# Nanobody design review: small archaeal modifier protein 2

The target is small archaeal modifier protein 2 from Pyrococcus furiosus.

Target sequence: MKMIKVKVIGRNIEKEIEWREGMKVRDILRAVGFNTESAIAKVNGKVVLEDDEVKDGDFVEVIPVVSGG

Starting nanobody, numbered sequentially along the chain: QVQLQESGGGLVQPGGSLRLSCAASGFSDDDHDDYWVRQAPEKGLEWVSVIEWYDGSIYYADSVKGRFTVSRDNAKNTLYLQMNSLKPEDAAQYYCAKDLYEDGELAALVRGQGTQVTVSS

Co-folded model of the target and the binder:
């Protein structure tokens, strides 16, 4: 079964999402309740862009971006 | 409470240069990765650069490599982004950000309010 592991930093949320060809970082963000305006992502430890594709078996970390002060 | 304040944005012509600053306060140590991120109209957040705390490694998004340079002045708690050869596609709200840890675990990136960069002919 083709899966992506997703961890939402700071939220105690870890999911596995079925991978499909053409799946992008923005799709992962939306699947865990974030839009591209409120988080960035790392794939396998490296920062990525919203339009980058994800691969079967990738580990995706979603890192919320919050206003300070 | 932690705060970040970006400044130095403005209007420049294509091919021009701009230097952004980010003043940080309220952080209890210097053990933070330092980011620049930006948001253009109709797009999400795009990371631009990172300075990793542990070894000082610097990475840039491919779209800015060779044109942008990030640096840090720890004595002033200030992060800089030198932007050269600016293009219309660099127009965005620019934010600095730092990773925030709680109880030894990464909790979020914290950003300031941003500074606007506009590039027009």
């Amino acid at each position: 079964m083709k899966m992506i592991k997703v961890k939402v930093i700071g939220r105690n949320i870890e999911k596995e999402i079925e991978w499909r060809e053409g799946m992008k970082v923005r799709d992962i963000l939306r699947a865990v309740g974030f839009n591209t305006e409120s988080a960035i992502a790392k794939v396998n430890g490296k920062v990525v862009l919203e339009d980058d594709e994800v691969k079967d078996g990738d580990f995706v970390e979603v890192i919320p971006v919050v206003s300070g002060g | 409470q932690v705060q970040l304040q970006e400044s130095g944005g403005g209007l420049v012509q294509p091919g021009g240069s701009l230097r952004l600053s980010c003043a940080a306060s309220g952080f209890s140590d210097d053990d933070h990765d330092d980011y620049w991120v930006r948001q253009a109209p109709e797009k999400g957040l795009e990371w631009v650069s990172v300075i990793e705390w542990y070894d000082g490694s610097i990475y840039y998004a491919d779209s800015v490599k060779g044109r942008f340079t990030v640096s840090r002045d720890n004595a002033k708690n200030t992060l800089y982004l030198q932007m050269n050869s600016l293009k219309p596609e660099d127009a965005a709200q620019y934010y600095c950000a730092k990773d925030l840890y709680e109880d030894g675990e990464l909790a979020a990136l914290v950003r300031g309010q941003g500074t606007q960069v506009t590039v027009s002919s």

Every structure and outcome here comes from computed predictions, not from measurement.

## Round 1

Here L106->F/A107->H/L109->M lowers predicted binding, so the starting design remains the parent sequence. All three swaps lie in the binder's CDR3. F106 rests on target I9 and I63 as the leucine does, and H107 only grazes target I9 and G10. M109 keeps the leucine's packing on target I40, I63 and V65 and its backbone hydrogen bonds with target P64 and V66. Such similar contacts do not explain the loss.

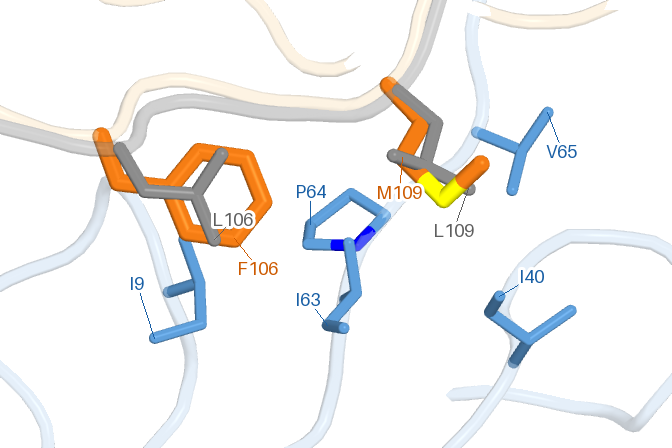
L109->M and L106->F, with old side chains gray, new ones orange, and target I9, I40, I63, P64 and V65 blue. These views use one predicted model apiece and draw its polar contacts as dashes; the text goes by what most predictions agree on, which may be fewer bonds.

## Round 2

L100->I/E102->D/L106->Y/A107->V leaves the binder's predicted hold about as it is in the parent sequence, which stays. Binder positions 100 and 102 make no lasting target contact. Y106 keeps target I9, gives up I63 and forms a backbone hydrogen bond with G10. The larger V107 packs against target G10, while binder A108 and V110 settle onto target P64 and V66, respectively. These added contacts bring no clear benefit.

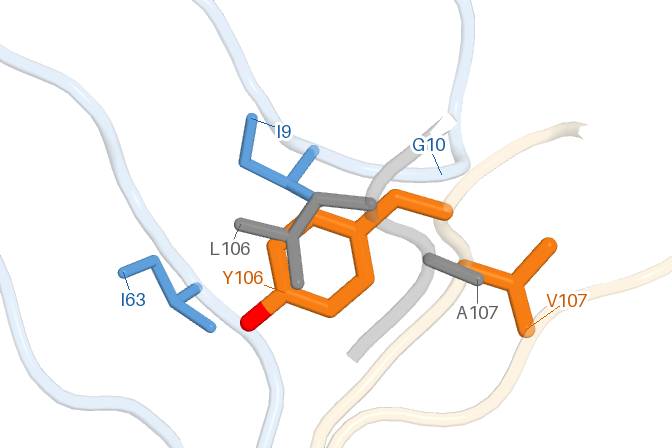
L106->Y and A107->V beside target I9, G10 and I63.

## Round 3

The D103->G/L106->Y variant's modelled engagement with the target likely remains steady, and neither swap is kept. Binder position 103 has no stable contact as aspartate or glycine. Y106 retains both target I9 and I63 and adds the backbone bond with G10. The tyrosine ring appears to be an acceptable substitute for leucine on this hydrophobic patch.

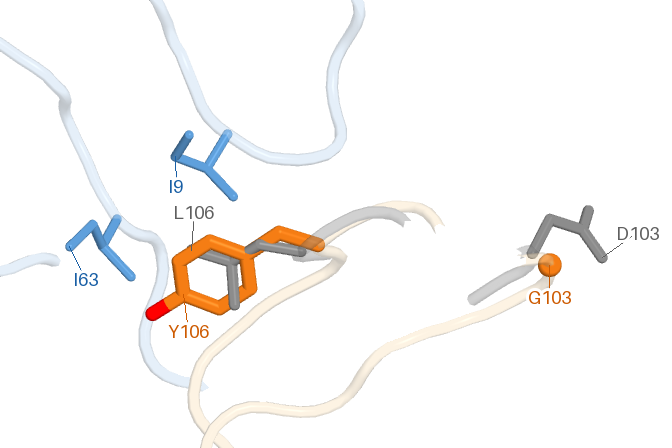
L106->Y and D103->G, shown with target I9 and I63.

## Round 4

Here L106->F/A107->W/L109->M keeps predicted binding steady, and the parent sequence stands. F106 and M109 preserve the leucines' contacts. Unlike alanine, W107 reaches target R11 and V66, and its backbone hydrogen-bonds to R11. Only position 107 differs from round 1, so tryptophan fares better than histidine in this setting. Its broader ring may offset a cost from the other swaps.

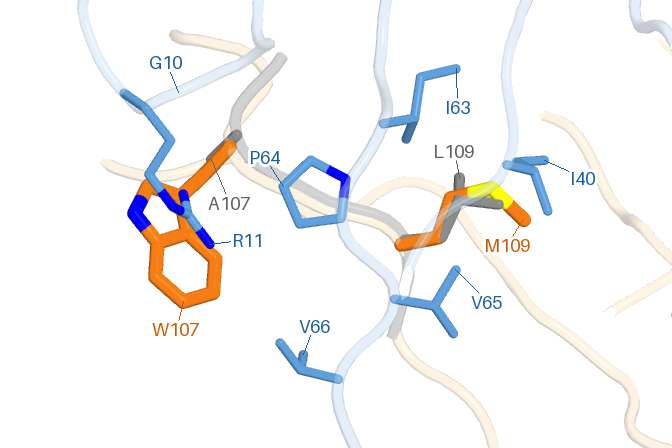
L109->M and A107->W among target G10, R11, I40 and I63 to V66.

## Round 5

A107->H/V110->I leaves the computed hold on the target essentially unchanged, and the pair is set aside. H107 lies against target G10, which alanine only brushes. I110, also in CDR3, turns the valine's glancing contact into packing on target V66 and G68. Extra bulk fits here without an evident reward, and histidine at 107 is not always accompanied by a loss.

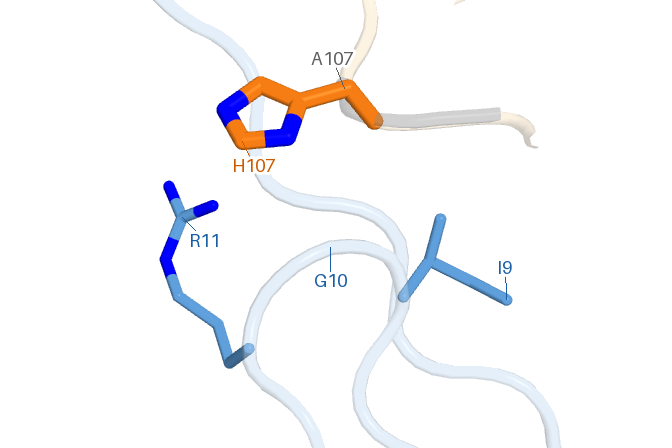
A107->H near target I9, G10 and R11.

## Round 6

The L106->S/V110->L variant's predicted engagement likely stays level, so the parent sequence is retained. The small, polar S106 loses the leucine's packing on target I9 and I63, while L110 comes to rest on target G68. Either the leucine at 106 contributes little in this background or the new contact compensates for it.

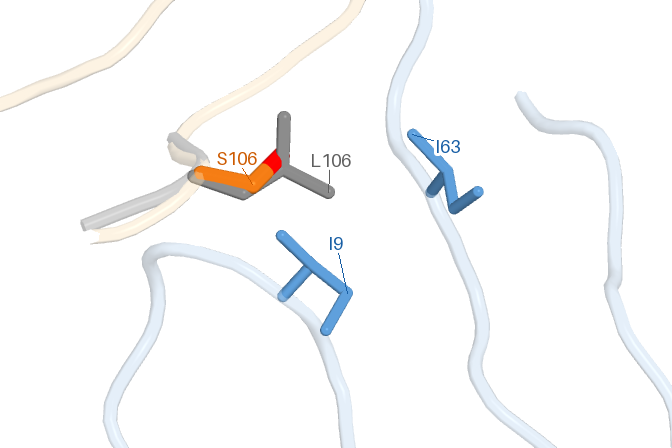
L106->S opposite target I9 and I63.

## Round 7

Here E102->D/A107->V/A108->G keeps modelled binding about the same, and nothing carries forward. Binder D102 stays out of the interface, V107 only skims target I9 and G10, and G108 loses the alanine's faint contact with target V66. Binder Q1 gains a hydrogen bond to the backbone of target G69. Valine at 107 evidently does not guarantee close packing.

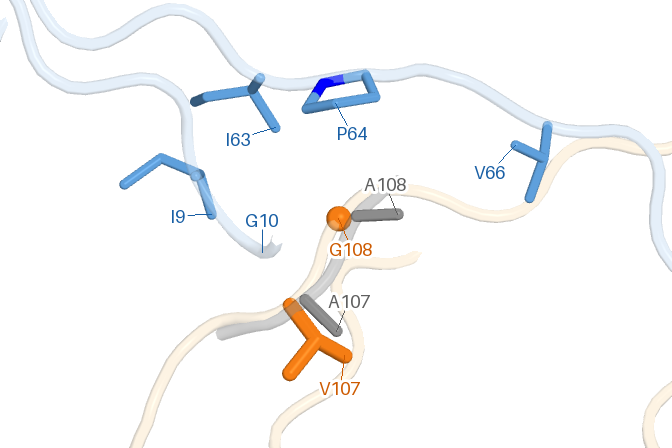
A108->G and A107->V with target I9, G10, I63, P64 and V66.

## Round 8

Y35->V/L106->F leaves the predicted hold tighter, and this variant becomes the parent sequence. In CDR1, V35 gives up the tyrosine's light contacts with target I40, K42 and V47. F106 covers target I9 and I63, and binder A108 now packs against target P64. An aromatic ring may suit the two isoleucines, but F106 also appears without a gain in rounds 1 and 4, and neither swap is tested alone.

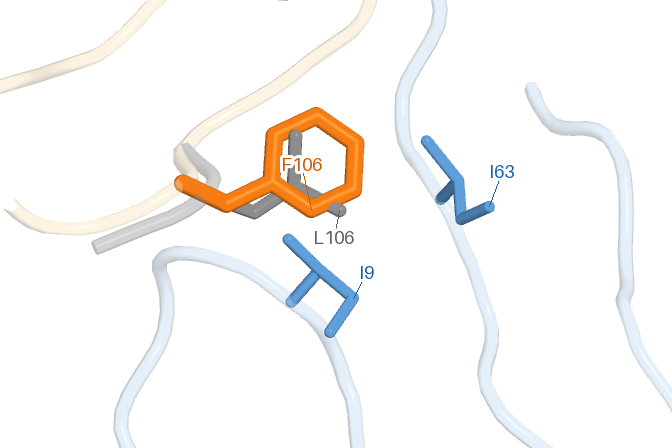
L106->F beside target I9 and I63.

## Round 9

The E52->Y/F106->Y variant's computed engagement likely remains steady, leaving the round 8 parent sequence in place. In CDR2, Y52 just reaches target K42 and V47, where the glutamate makes no lasting contact. Y106 stays on target I9 and trades I63 for a backbone bond with G10. The effects may be small, or they may cancel.

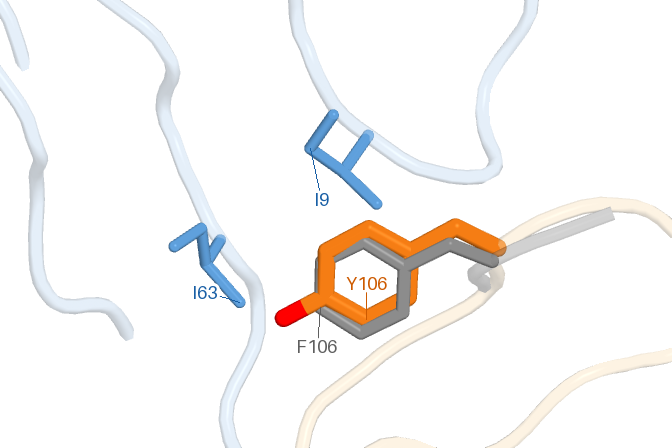
F106->Y next to target I9 and I63.

## Round 10

Here F106->V/A107->M/L109->F lowers predicted binding sharply, and the swaps are dropped. V106 still meets target I9 and I63, M107 hardly reaches I9, and F109 keeps its backbone bonds while adding target I40.

Farther away, binder G44, L45 and E46 lose their respective interactions with target E50, T36 and L49. A new salt bridge from binder D33 to target K42 does not rescue the design. The rigid ring at 109 may shift the binder and unseat its framework, although that swap is not isolated.

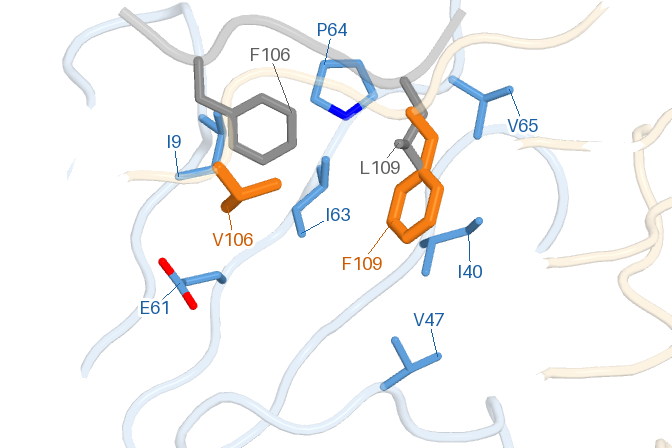
L109->F and F106->V amid target I9, I40, V47, E61, I63, P64 and V65.

## Round 11

V35->Y/E52->Y/F106->Y/A107->V leaves the modelled hold tighter, and all four swaps enter the parent sequence. The restored Y35 packs against target I40, and Y52 brushes target K42, G45 and V47. Y106 keeps target I9 but not I63, while V107 sits on G10. Binder W47 gains packing on target V48 and L49, though binder G44 loses its bond to target E50.

Round 9 already contains Y52 and Y106, so adding Y35, V107 or both appears to make the difference, perhaps through better nonpolar packing.

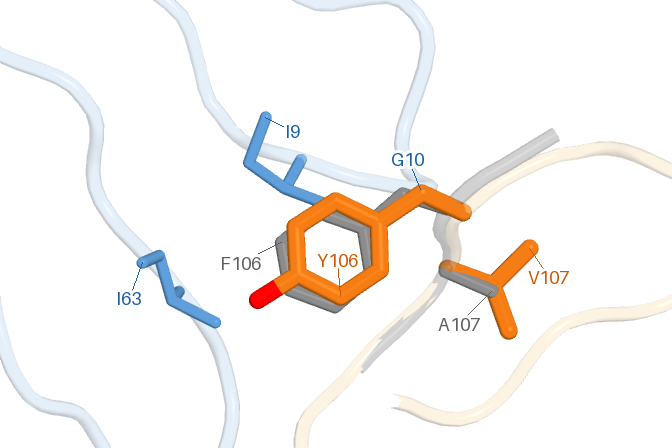
F106->Y and A107->V alongside target I9, G10 and I63.

## Round 12

The Y35->F/L109->I/V110->H variant's predicted engagement likely fades, and it is not kept. F35 lacks the tyrosine hydroxyl and loses target I40. I109 has the same partners as leucine, though it branches closer to the backbone. H110 leaves target V66 for S67 and hydrogen-bonds to the backbone of G68, while binder R111 loses its own backbone bond to that glycine. Disturbed pairing along the target's tail and the lost I40 contact are both plausible causes.

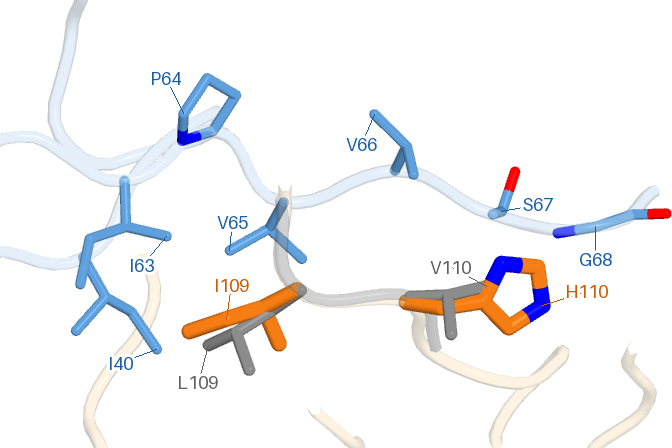
L109->I and V110->H with target I40 and I63 to G68.

## Round 13

Here S28->T/E102->D keeps expected binding steady, and the round 11 parent sequence continues. These conservative swaps in CDR1 and CDR3 make no stable target contact before or after. Elsewhere, binder Y106 picks up target I63 and binder V110 lets go of target V66, among shifts with no clear net effect.

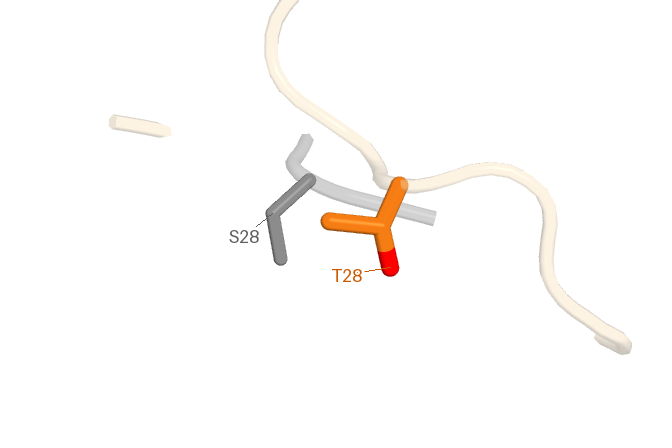
S28->T, with no target residue near enough to draw.

## Round 14

Y106->L/V107->A leaves the predicted hold far looser than in the parent sequence, so both reversions are discarded. L106 touches target I63 as well as I9, but A107 no longer packs against target G10, and binder V110 loses target V66. New hydrogen bonds from binder W47 and Y52 to the target backbone do not compensate. The Y106/V107 pair matters in this background, possibly because it seats CDR3 against the target's I9 and G10 loop.

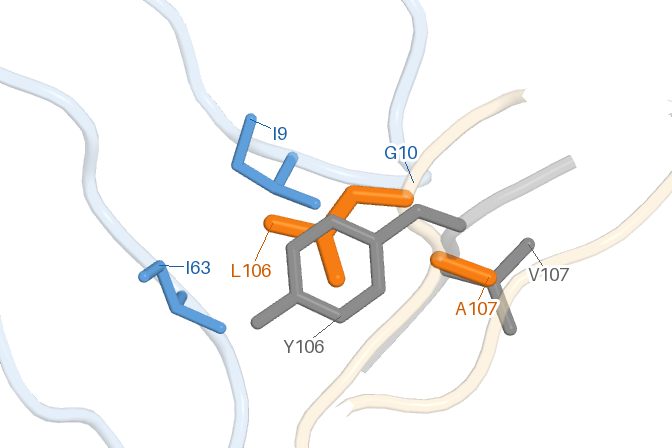
Y106->L and V107->A facing target I9, G10 and I63.

## Round 15

The E102->D/D103->G variant's modelled engagement likely holds steady, and the parent sequence is unchanged. Neither CDR3 position has a lasting partner on the target. Binder Q3 gains contact with target G69, while binder V110 again loses target V66. That loss is tolerated here, so it is unlikely to explain round 14 by itself.

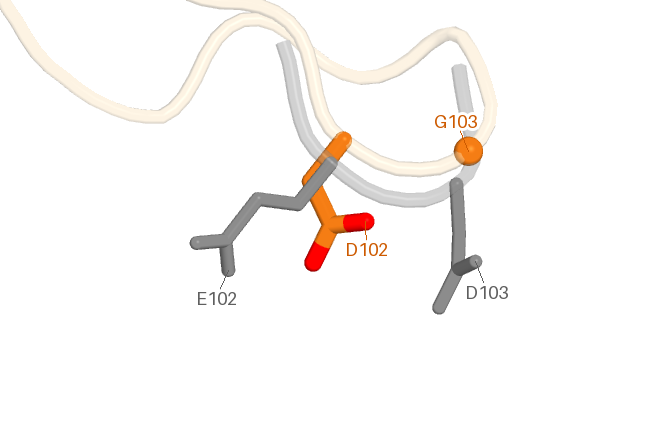
E102->D and D103->G, with no target residue within drawing range.

## Round 16

Here Y52->T/Y106->N lowers predicted binding greatly, and the parent sequence keeps both tyrosines. The shorter T52 loses the light contacts with target K42, G45 and V47. N106 still meets target I9, but offers a polar amide to a hydrophobic side chain. Binder Y35 and R111 also lose their packing on target I40 and S67, respectively. Since serine at 106 is tolerated in round 6, polarity there is not a sufficient explanation, and either missing ring could matter.

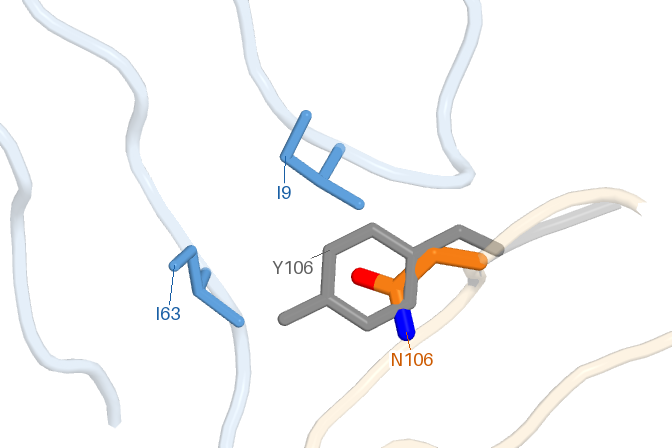
Y106->N near target I9 and I63.

## Round 17

Y52->E/L100->K/V107->A leaves the computed hold much looser, and the variant is dropped. E52 forms no stable contact, even with the oppositely charged target K42, and K100 loses the leucine's slight touch on target V66. A107 withdraws from target G10, and the unchanged binder Y106 loses its packing on target I9. The shared reversion with round 14 suggests that V107 helps position the loop, though the two new charges may also contribute.

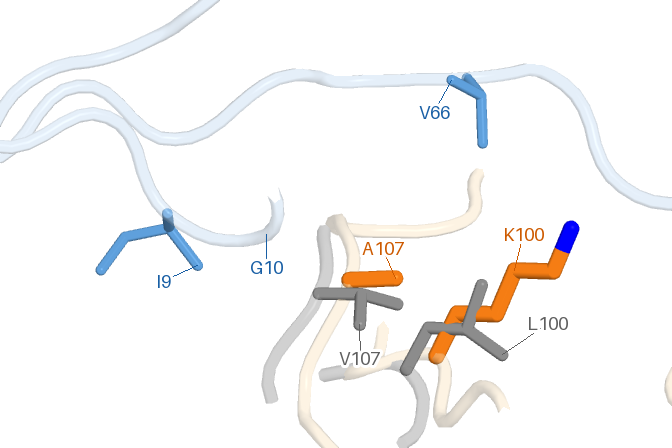
V107->A and L100->K with target I9, G10 and V66.

## Round 18

The S28->T/Y54->K/D99->T variant's predicted engagement likely intensifies, and it becomes the parent sequence. The swaps fall in CDR1, CDR2 and CDR3, and none has a steady target contact before or after. The backbone of binder G44 regains its hydrogen bond to target E50, but the contacts do not show why. An indirect effect of loop shape or reduced negative charge is possible. S28->T brings no gain in round 13, which points tentatively to the other two swaps.

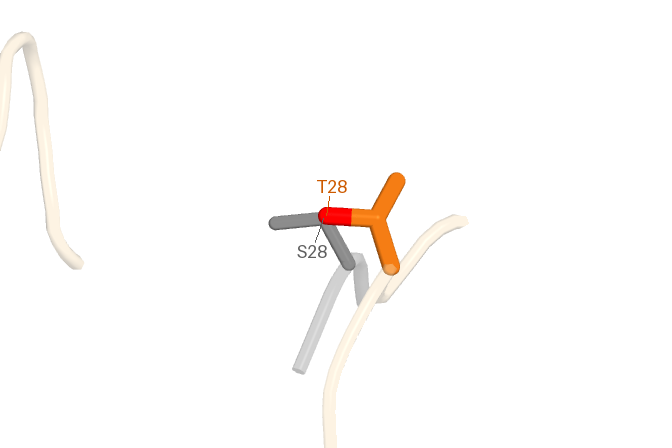
S28->T, with no target residue close enough to appear.

## Round 19

Here D30->N/H32->Y/Y106->L lowers predicted binding, and the swaps are not adopted. The two CDR1 positions stay out of the interface, and L106 meets target I9 as the tyrosine does. Packing is lost elsewhere, between binder L45, A108 and R111 and target I40, P64 and S67, respectively. As in rounds 14 and 16, a loss accompanies removal of Y106, but other swaps come with it each time.

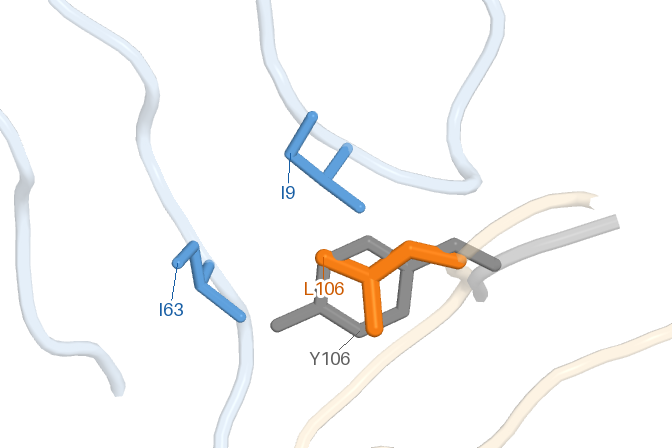
Y106->L beside target I9 and I63.

## The resulting design

The best design is the round 18 parent sequence, predicted to bind far better than the start and modelled with a confident interface. It carries S28->T/E52->Y/Y54->K/D99->T/L106->Y/A107->V.

Final sequence: QVQLQESGGGLVQPGGSLRLSCAASGFTDDDHDDYWVRQAPEKGLEWVSVIYWKDGSIYYADSVKGRFTVSRDNAKNTLYLQMNSLKPEDAAQYYCAKTLYEDGEYVALVRGQGTQVTVSS

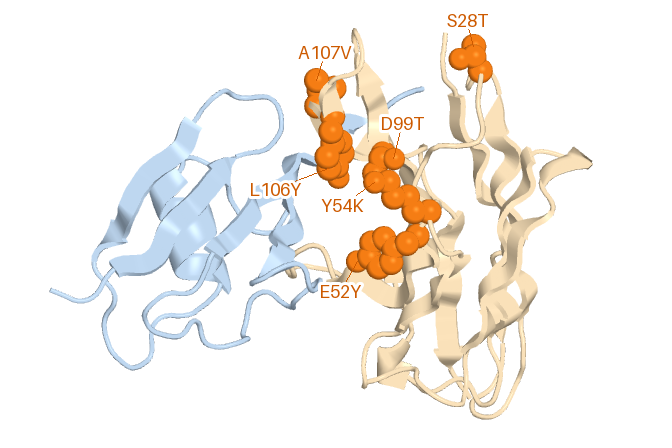
The whole final complex, with the target pale blue, the binder pale orange and side chains that differ from the start as orange spheres.

## What this target wants from a binder

The predictions favor backbone pairing along the target's last strand and tail. Binder L109 bonds with target P64 and V66 while its side chain lies on I40, I63 and V65. Binder R111 continues the pairing with target V66 and G68, and the small nonpolar A108 and V110 pack alongside. In the framework, binder G44, L45, E46 and W47 carry another patch, combining hydrogen bonds to target E50 and T36 with packing on target I40 and V47 to L49.

Around this core, the predictions favor tyrosines at binder 35, 52 and 106, facing target I40, K42 and I9, together with a compact valine at 107 against target G10. These appear to work as a set, since partial combinations bring no gain in rounds 2 and 9. Binder T28, K54 and T99 are favored as a group despite lacking direct contacts, while swaps at 102 and 103 show no benefit.

The predictions argue against shrinking the side chains at 52, 106 and 107 once that set is in place. They also favor keeping leucine at 109, as no variant with methionine, isoleucine or phenylalanine there improves, although each carries other swaps. An added hydrogen bond or salt bridge is a poor reason to keep a swap when the framework patch or the backbone pairing gives way.